# Walking through a nanobody interface on a YpoC-like domain-containing protein

The target is the YpoC-like domain-containing protein from *Pontibacillus yanchengensis*.

Target sequence: MYSIDSIDTWKKERDYIASLYKSRQNQKASSCMEKHIIGFIQSLYQLNEREYRDDASIHKDIEGFQYKPMNTVDRLTFIDHSKQHYHAYIQLDELYESLEKQFAKAKVLKKKDQS

Starting nanobody, the first parent, numbered sequentially along its chain: QVQLQESGGGLVQTGGSLRLSCKASGRTSNVYIIAWSRQAPGKQREFVASIGVRDGIAYYSGSVKGRFTVSRDNAKETVYLQMNDLKPEDSAVYYCAAIEIIGLLRSRTETYYWGRGTQVTVSS

No laboratory affinity measurement supports what follows; the structures and the verdicts on binding were all computed, and both are predictions.

## 1. L104G

This change replaced Leu104, in the nanobody's CDR3 loop, with glycine. In the parent, Leu104 packed against the target's Ile58, Leu76 and Thr77, a largely nonpolar patch. The mutant was strongly disfavored by the calculation, so the parent was kept. Its interface could not be modelled dependably, but glycine has no side chain with which to cover that patch, which probably explains much of the loss.

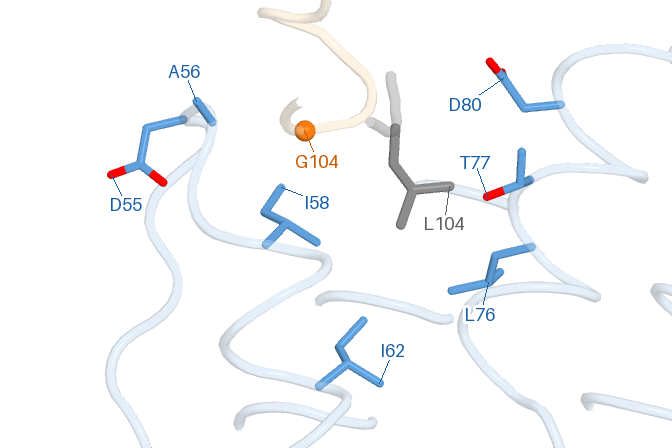
L104G in close-up, with the old side chain gray, the new one orange and the target's residues blue, among them Ile58, Leu76 and Thr77. Only one of the repeated predictions is pictured each time, with dashes for its possible hydrogen bonds; some don't hold up in repeat predictions, and the text doesn't count them.

## 2. R54K/I99Y

Two binder loops changed here. Arg54 in CDR2 formed a salt bridge with the target's Asp74, and Ile99 in CDR3 packed on the target's His81. Lysine replaced the first and tyrosine the second. Predicted affinity decreased, and neither change was carried forward. Without a trustworthy model of the new contacts, the loss cannot be assigned to either position. Lysine keeps the positive charge, so charge alone does not account for the result.

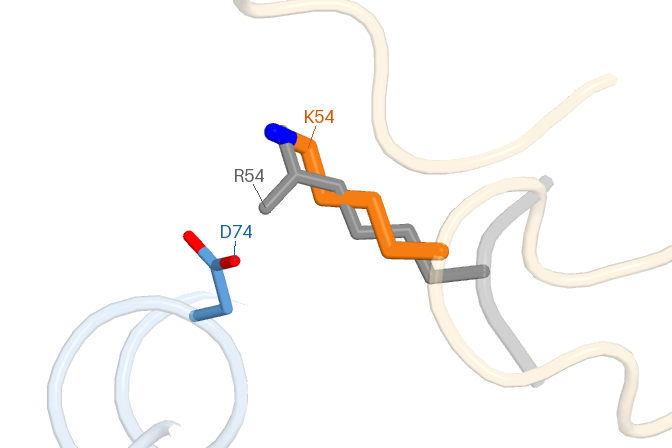
R54K in close-up, beside the target's Asp74.

## 3. L104I/S107K

Both changes fell in CDR3. Leu104 was the residue resting on the target's Ile58, Leu76 and Thr77, while Ser107 sat against the target's Asp55 and Ala56. Isoleucine and lysine took their places. The calculation disfavored the pair, and the parent stayed as it was. Isoleucine is as greasy as leucine, and lysine would bring a positive charge near an acidic residue, so simple chemistry does not explain the loss; nor did a reliable model of the contacts emerge.

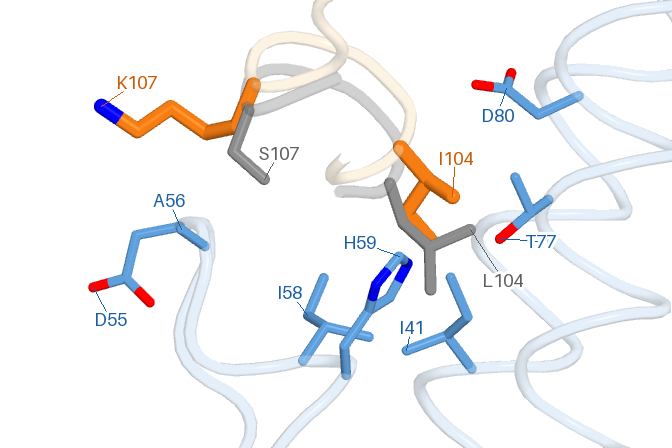
L104I and S107K in close-up, with the target's Asp55, Ala56, Ile58 and Thr77 among the residues drawn.

## 4. L104S/R106N

Leu104 changed again, this time to serine, together with a nearby CDR3 residue, Arg106, which became asparagine. In the parent, Arg106 came only marginally close to the target's Asp54 and Asp55; Leu104 had the nonpolar contacts already described. Predicted affinity decreased sharply, and the parent was retained. The new interface was not resolved with confidence. Serine is small and polar, a likely poor match for the patch under Leu104, though the loss of a positive charge at 106 may also have contributed.

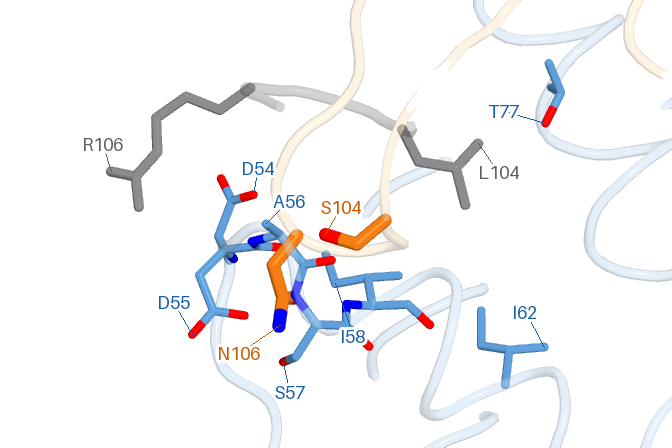
L104S and R106N laid onto the parent's pose, near the target's Asp54, Asp55, Ile58 and Thr77.

## 5. G103T

Gly103 precedes Leu104 in CDR3 and made only marginal contact with the target's Thr77. The change to threonine gave this position a branched side chain. The mutant was heavily disfavored by the calculation and was dropped. The parent's contacts do not explain so large an effect, and the mutant's could not be modelled reliably. One cautious inference is that the loop relies on glycine's small size or flexibility here.

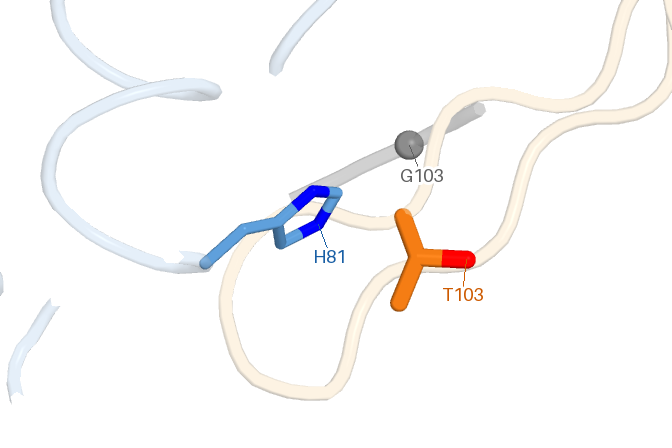
G103T in close-up, with the target's His81.

## 6. G52F

Gly52 lies in CDR2 and had no steady contact with the target. Phenylalanine was put in its place. The calculation favored this mutant, which became the new parent, so Phe52 was carried forward. In the model, Phe52 packed on the target's Phe78, and the binder's neighboring Ile57 also gained contact with Phe78. The likely benefit is that a large aromatic side chain covered a nonpolar target surface that glycine had left open.

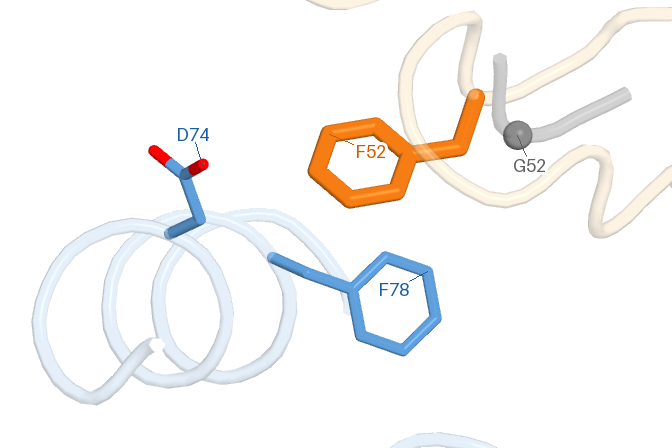
G52F in close-up, beside the target's Asp74 and Phe78.

## 7. L105K/R106K

In the new parent, the CDR3 residue Leu105 packed on the target's Ile38, Ile41 and Asp55, and its backbone hydrogen-bonded to the target's Asp80. The backbone of Arg106 hydrogen-bonded to the target's Asp55. Both residues became lysine. Predicted affinity fell steeply, and the parent was kept. No dependable contacts were available for the mutant. Since the change at 106 preserved charge, the more suspect one is at 105, where a charged group would meet two isoleucines, but the pair was never separated.

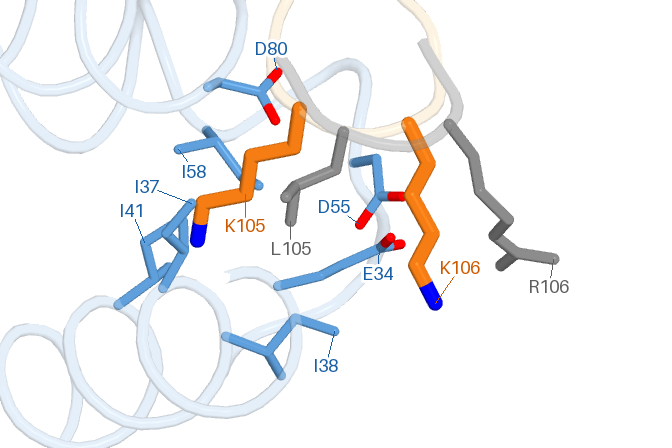
L105K and R106K laid onto the parent's pose, near the target's Ile38, Ile41, Asp55 and Asp80.

## 8. L105D

Here Leu105 changed alone, to aspartate, from the same surroundings: the target's Ile38 and Ile41, with Asp55 and Asp80 close by. The calculation disfavored the mutant by a wide margin, and Leu105 remained. The interface was again not modelled with confidence. Aspartate would set a negative charge against nonpolar side chains and near two acidic ones, a plausible reason for the loss.

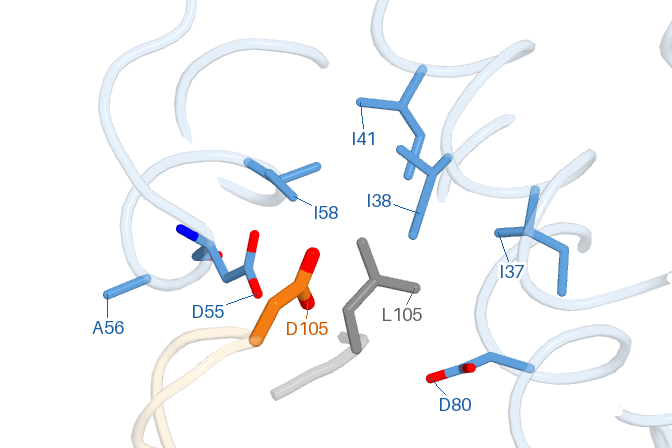
L105D laid onto the parent's pose, near the target's Ile38, Ile41, Asp55 and Asp80.

## 9. I57V

Ile57 in CDR2 packed on the target's Phe78 and His87. Valine, also nonpolar but slightly smaller, replaced it. Predicted affinity was essentially unchanged, and the parent kept its isoleucine. Val57 packed on the same two target residues, which fits the flat result: the character of the side chain was preserved, and so were its contacts.

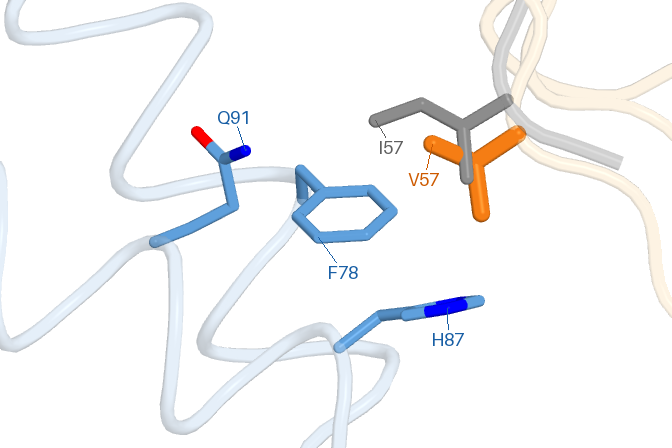
I57V in close-up, with the target's Phe78, His87 and Gln91.

## 10. L105F

This mutant tested a larger nonpolar residue at 105, where leucine touched the target's Ile38, Ile41 and Asp55. The calculation disfavored it, and leucine was kept. Phe105 actually touched more of the target, adding Ile37, Ile58 and Asp80 while retaining the backbone hydrogen bond to Asp80. Meanwhile, the binder's Leu104 lost its packing on the target's Thr77. The extra bulk may have disturbed its neighbor, a reminder that more contacts need not mean tighter predicted binding.

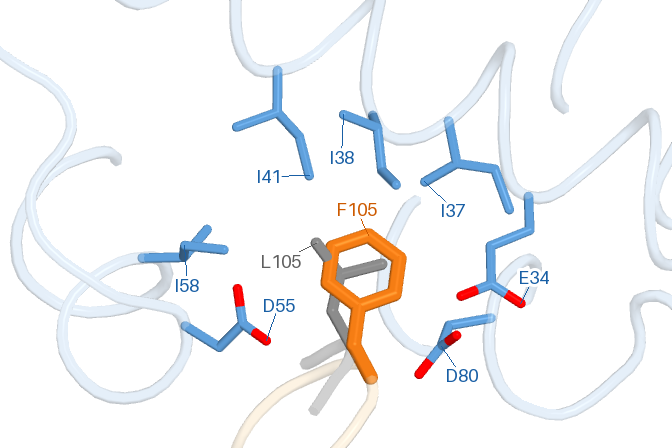
L105F in close-up, with the target's Ile37, Ile38, Ile41 and Ile58 among the residues drawn.

## 11. R54F/L104F

Two phenylalanines came in together. One replaced Arg54, which held a salt bridge with the target's Asp74; the other replaced Leu104, which packed on the target's Ile58, Leu76 and Thr77. The calculation saw no real difference, so the parent was unchanged. Phe54 packed on the target's Asn71 and Asp74, and Phe104 extended its contacts to His59 and Val73. Against that, the salt bridge vanished and the binder's Leu105 lost contact with the target's Ile41, so gains and losses may have roughly cancelled.

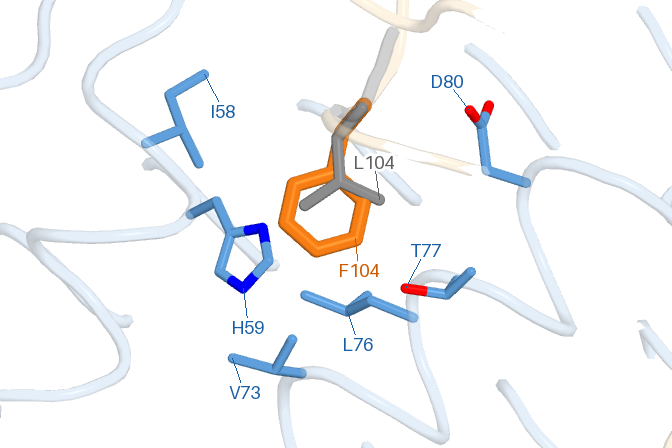
L104F in close-up, with the target's Ile58, His59, Val73, Leu76 and Thr77 among the residues drawn.

## 12. S107W

Ser107, near the end of the CDR3 contact stretch, packed on the target's Asp55 and Ala56. This change gave it tryptophan's large aromatic ring system. Predicted affinity increased, and Trp107 was carried into a new parent. It kept both earlier contacts and added packing and a hydrogen bond to the target's Asp54, while the binder's Leu105 gained contact with the target's Ile37. Tryptophan probably helped by combining a broad surface with a polar NH group.

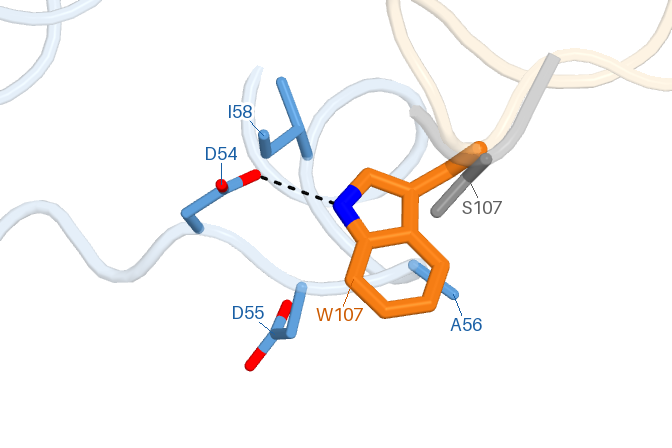
S107W in close-up, with the target's Asp54, Asp55, Ala56 and Ile58.

## 13. R108Y

Arg108 in CDR3 made a salt bridge with the target's Asp80, although the target's positively charged Lys83 also lay close by. Tyrosine replaced it. The calculation disfavored the mutant, and arginine stayed. Tyr108 packed on the target's His81 instead. Elsewhere contacts were reshuffled: the binder's Phe52 reached the target's His81 and Ser82, but the binder's Ile33, Ile57 and Leu104 each lost a contact. The simplest reading is that losing the opposite-charge pairing with Asp80 cost more than relief from Lys83 returned.

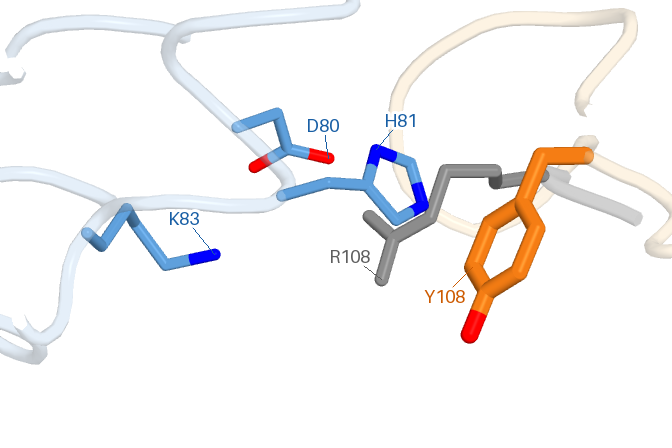
R108Y in close-up, with the target's Asp80, His81 and Lys83.

## 14. N30D/R54F

Asn30 in CDR1 had no steady contact with the target, while Arg54 in CDR2 packed on the target's Asp74 and formed a salt bridge with it. Aspartate and phenylalanine replaced them. The calculation favored the pair, and both changes entered the new parent. Asp30 still made no steady contact, whereas Phe54 packed on the target's Asn71, Asp74 and Arg75. That wider aromatic contact may have outweighed the lost salt bridge, but the two changes were not tested apart, so neither can claim the gain.

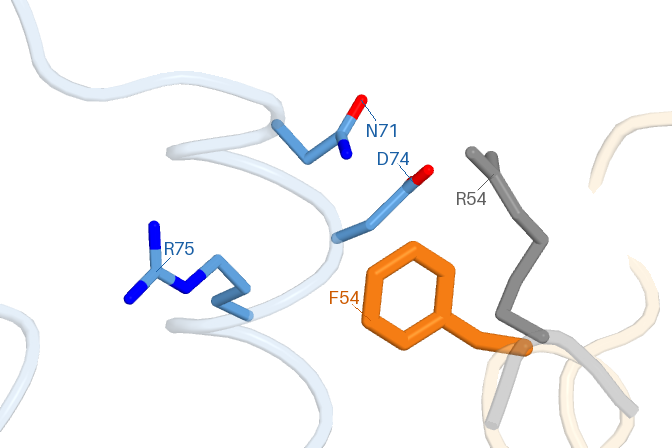
R54F in close-up, with the target's Asn71, Asp74 and Arg75.

## 15. F52I

Phe52, carried forward earlier, now packed on the target's Phe78 and His81. Isoleucine kept the position nonpolar but removed the aromatic ring. Predicted affinity decreased, and phenylalanine was kept. Ile52 still reached Phe78 but not His81. In CDR3, the binder's Leu105 lost contact with the target's Ile37, and Trp107 lost its hydrogen bond to the backbone of the target's Asp54. The smaller, non-aromatic side chain probably covered this part of the target less well.

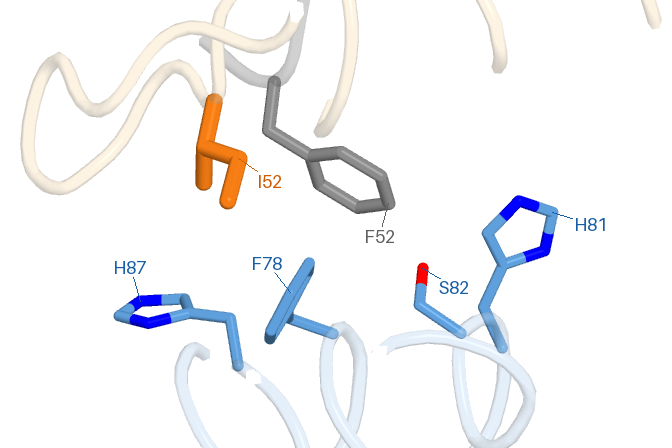
F52I in close-up, with the target's Phe78, His81, Ser82 and His87.

## 16. G103L

Gly103, now only grazing the target's His59, was changed to leucine. The calculation disfavored this mutant too, and glycine remained. Leu103 did pack on His59, yet the binder's Trp107 lost its hydrogen bonds to the target's Asp54, and Leu105 lost contact with Ile37. As with threonine, a side chain at 103 may be hard for the loop to accommodate without disturbing its neighbors.

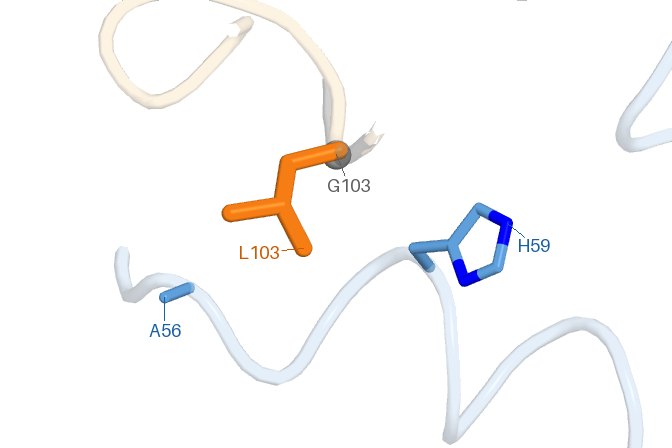
G103L in close-up, with the target's Ala56 and His59.

## 17. Y59F/I101P

Tyr59 in CDR2 packed on the target's His85, and Ile101 in CDR3 packed on the target's Thr77 and His81. Phenylalanine replaced the tyrosine, removing only its hydroxyl, and proline replaced the isoleucine. Predicted affinity dropped drastically, and the parent was retained. The new interface lacked a dependable model. Proline restricts the backbone, so it is the likelier culprit in a binding loop, but this mutant cannot prove it.

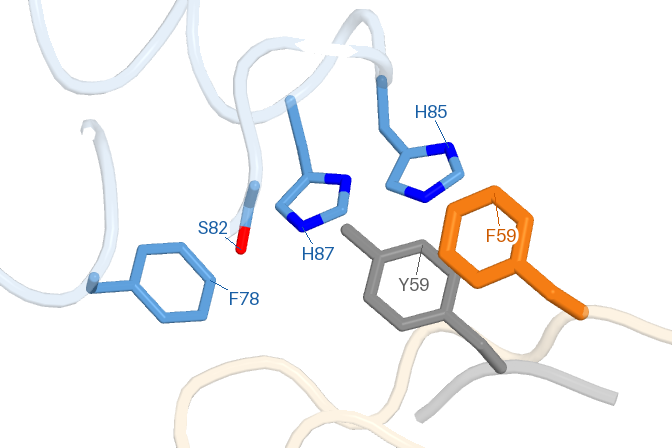
Y59F in close-up, with the target's Phe78, Ser82, His85 and His87.

## 18. Y32K/W107S

Tyr32 in CDR1 hydrogen-bonded to the target's Asp74 and packed on Asp74 and Thr77. Trp107 packed on the target's Asp54, Asp55 and Ala56 and hydrogen-bonded to Asp54. Lysine and serine replaced them. The calculation disfavored the pair, and the parent stood. Lys32 formed a salt bridge with Asp74 but lost the packing; Ser107 no longer touched Asp54. Loss of aromatic surface at both positions is a reasonable explanation, with the shares unknown.

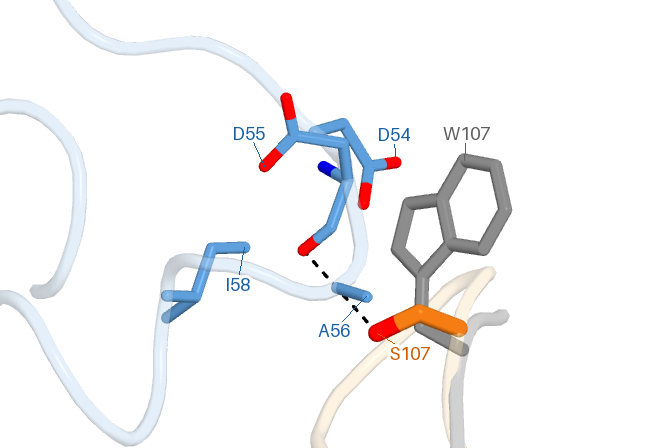
W107S in close-up, with the target's Asp54, Asp55, Ala56 and Ile58.

## 19. D55Y/L104F

The binder's own Asp55, in CDR2, scarcely met the target's Phe78, while Leu104 packed on the target's His59 and Leu76. Tyrosine and phenylalanine replaced them. Predicted affinity increased, and both changes were carried forward. Tyr55 packed on the target's Phe78 and Gln91 and hydrogen-bonded to Gln91. Phe104 spread over Ile58, His59, Val73, Leu76 and Thr77. Larger aromatic surfaces probably helped, though the pair cannot be divided, and the binder's Leu105 gave up Ile41 while gaining Glu34.

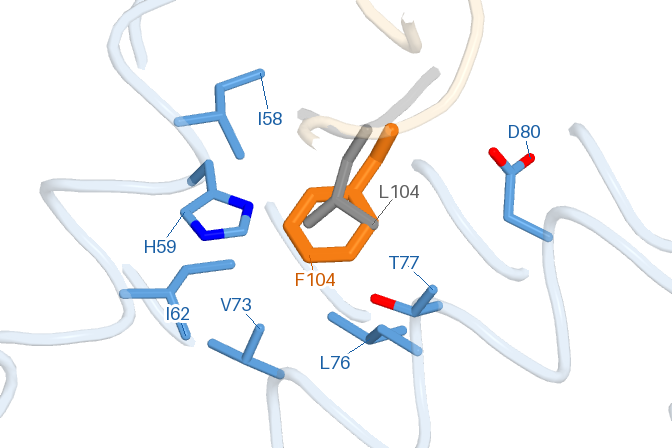
L104F in close-up, with the target's Ile58, His59, Val73, Leu76 and Thr77 among the residues drawn.

## The final design

The last mutant was the best overall, with a predicted affinity far above that of the starting nanobody. It carries N30D, G52F, R54F, D55Y, L104F and S107W.

Final nanobody sequence: QVQLQESGGGLVQTGGSLRLSCKASGRTSDVYIIAWSRQAPGKQREFVASIFVFYGIAYYSGSVKGRFTVSRDNAKETVYLQMNDLKPEDSAVYYCAAIEIIGFLRWRTETYYWGRGTQVTVSS

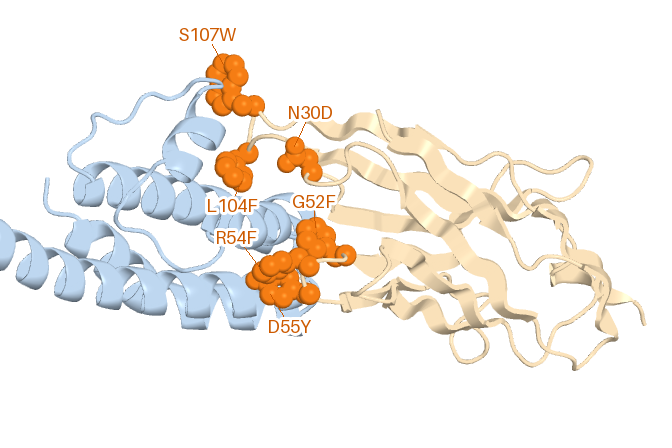
The whole final complex, with the target pale blue, the binder pale orange and the side chains that differ from the start shown as orange spheres.

## What this target wants from a binder

The predictions favor a binder that lays nonpolar and aromatic side chains over the target's mixed surface and keeps a few well-placed polar contacts.

In CDR3, position 104 needs a large nonpolar side chain. Glycine alone was very costly, and the mutants containing serine or isoleucine also lost; phenylalanine was neutral in one pair and part of a gain in another. Position 105 favors leucine specifically: aspartate failed badly, lysine failed in a pair, and even phenylalanine was worse. Position 103 is best left as glycine. Tryptophan suits 107, beside the target's Asp54, Asp55 and Ala56, and arginine suits 108, opposite Asp80.

In CDR2, position 52 favors phenylalanine over both glycine and isoleucine, against the target's Phe78. Position 57 accepts isoleucine or valine. Aromatic residues at 54 and 55 look promising, but their gains came alongside other changes, so that advice is provisional. So is keeping Tyr32, Tyr59 and Ile101, which were altered only in pairs.

What to avoid is charge against the isoleucines beneath position 105, side chains at 103, and the loss of the arginine that faces Asp80. Nor should contacts simply be counted: L105F and G103L both gained some at the altered position and were still predicted to bind less well.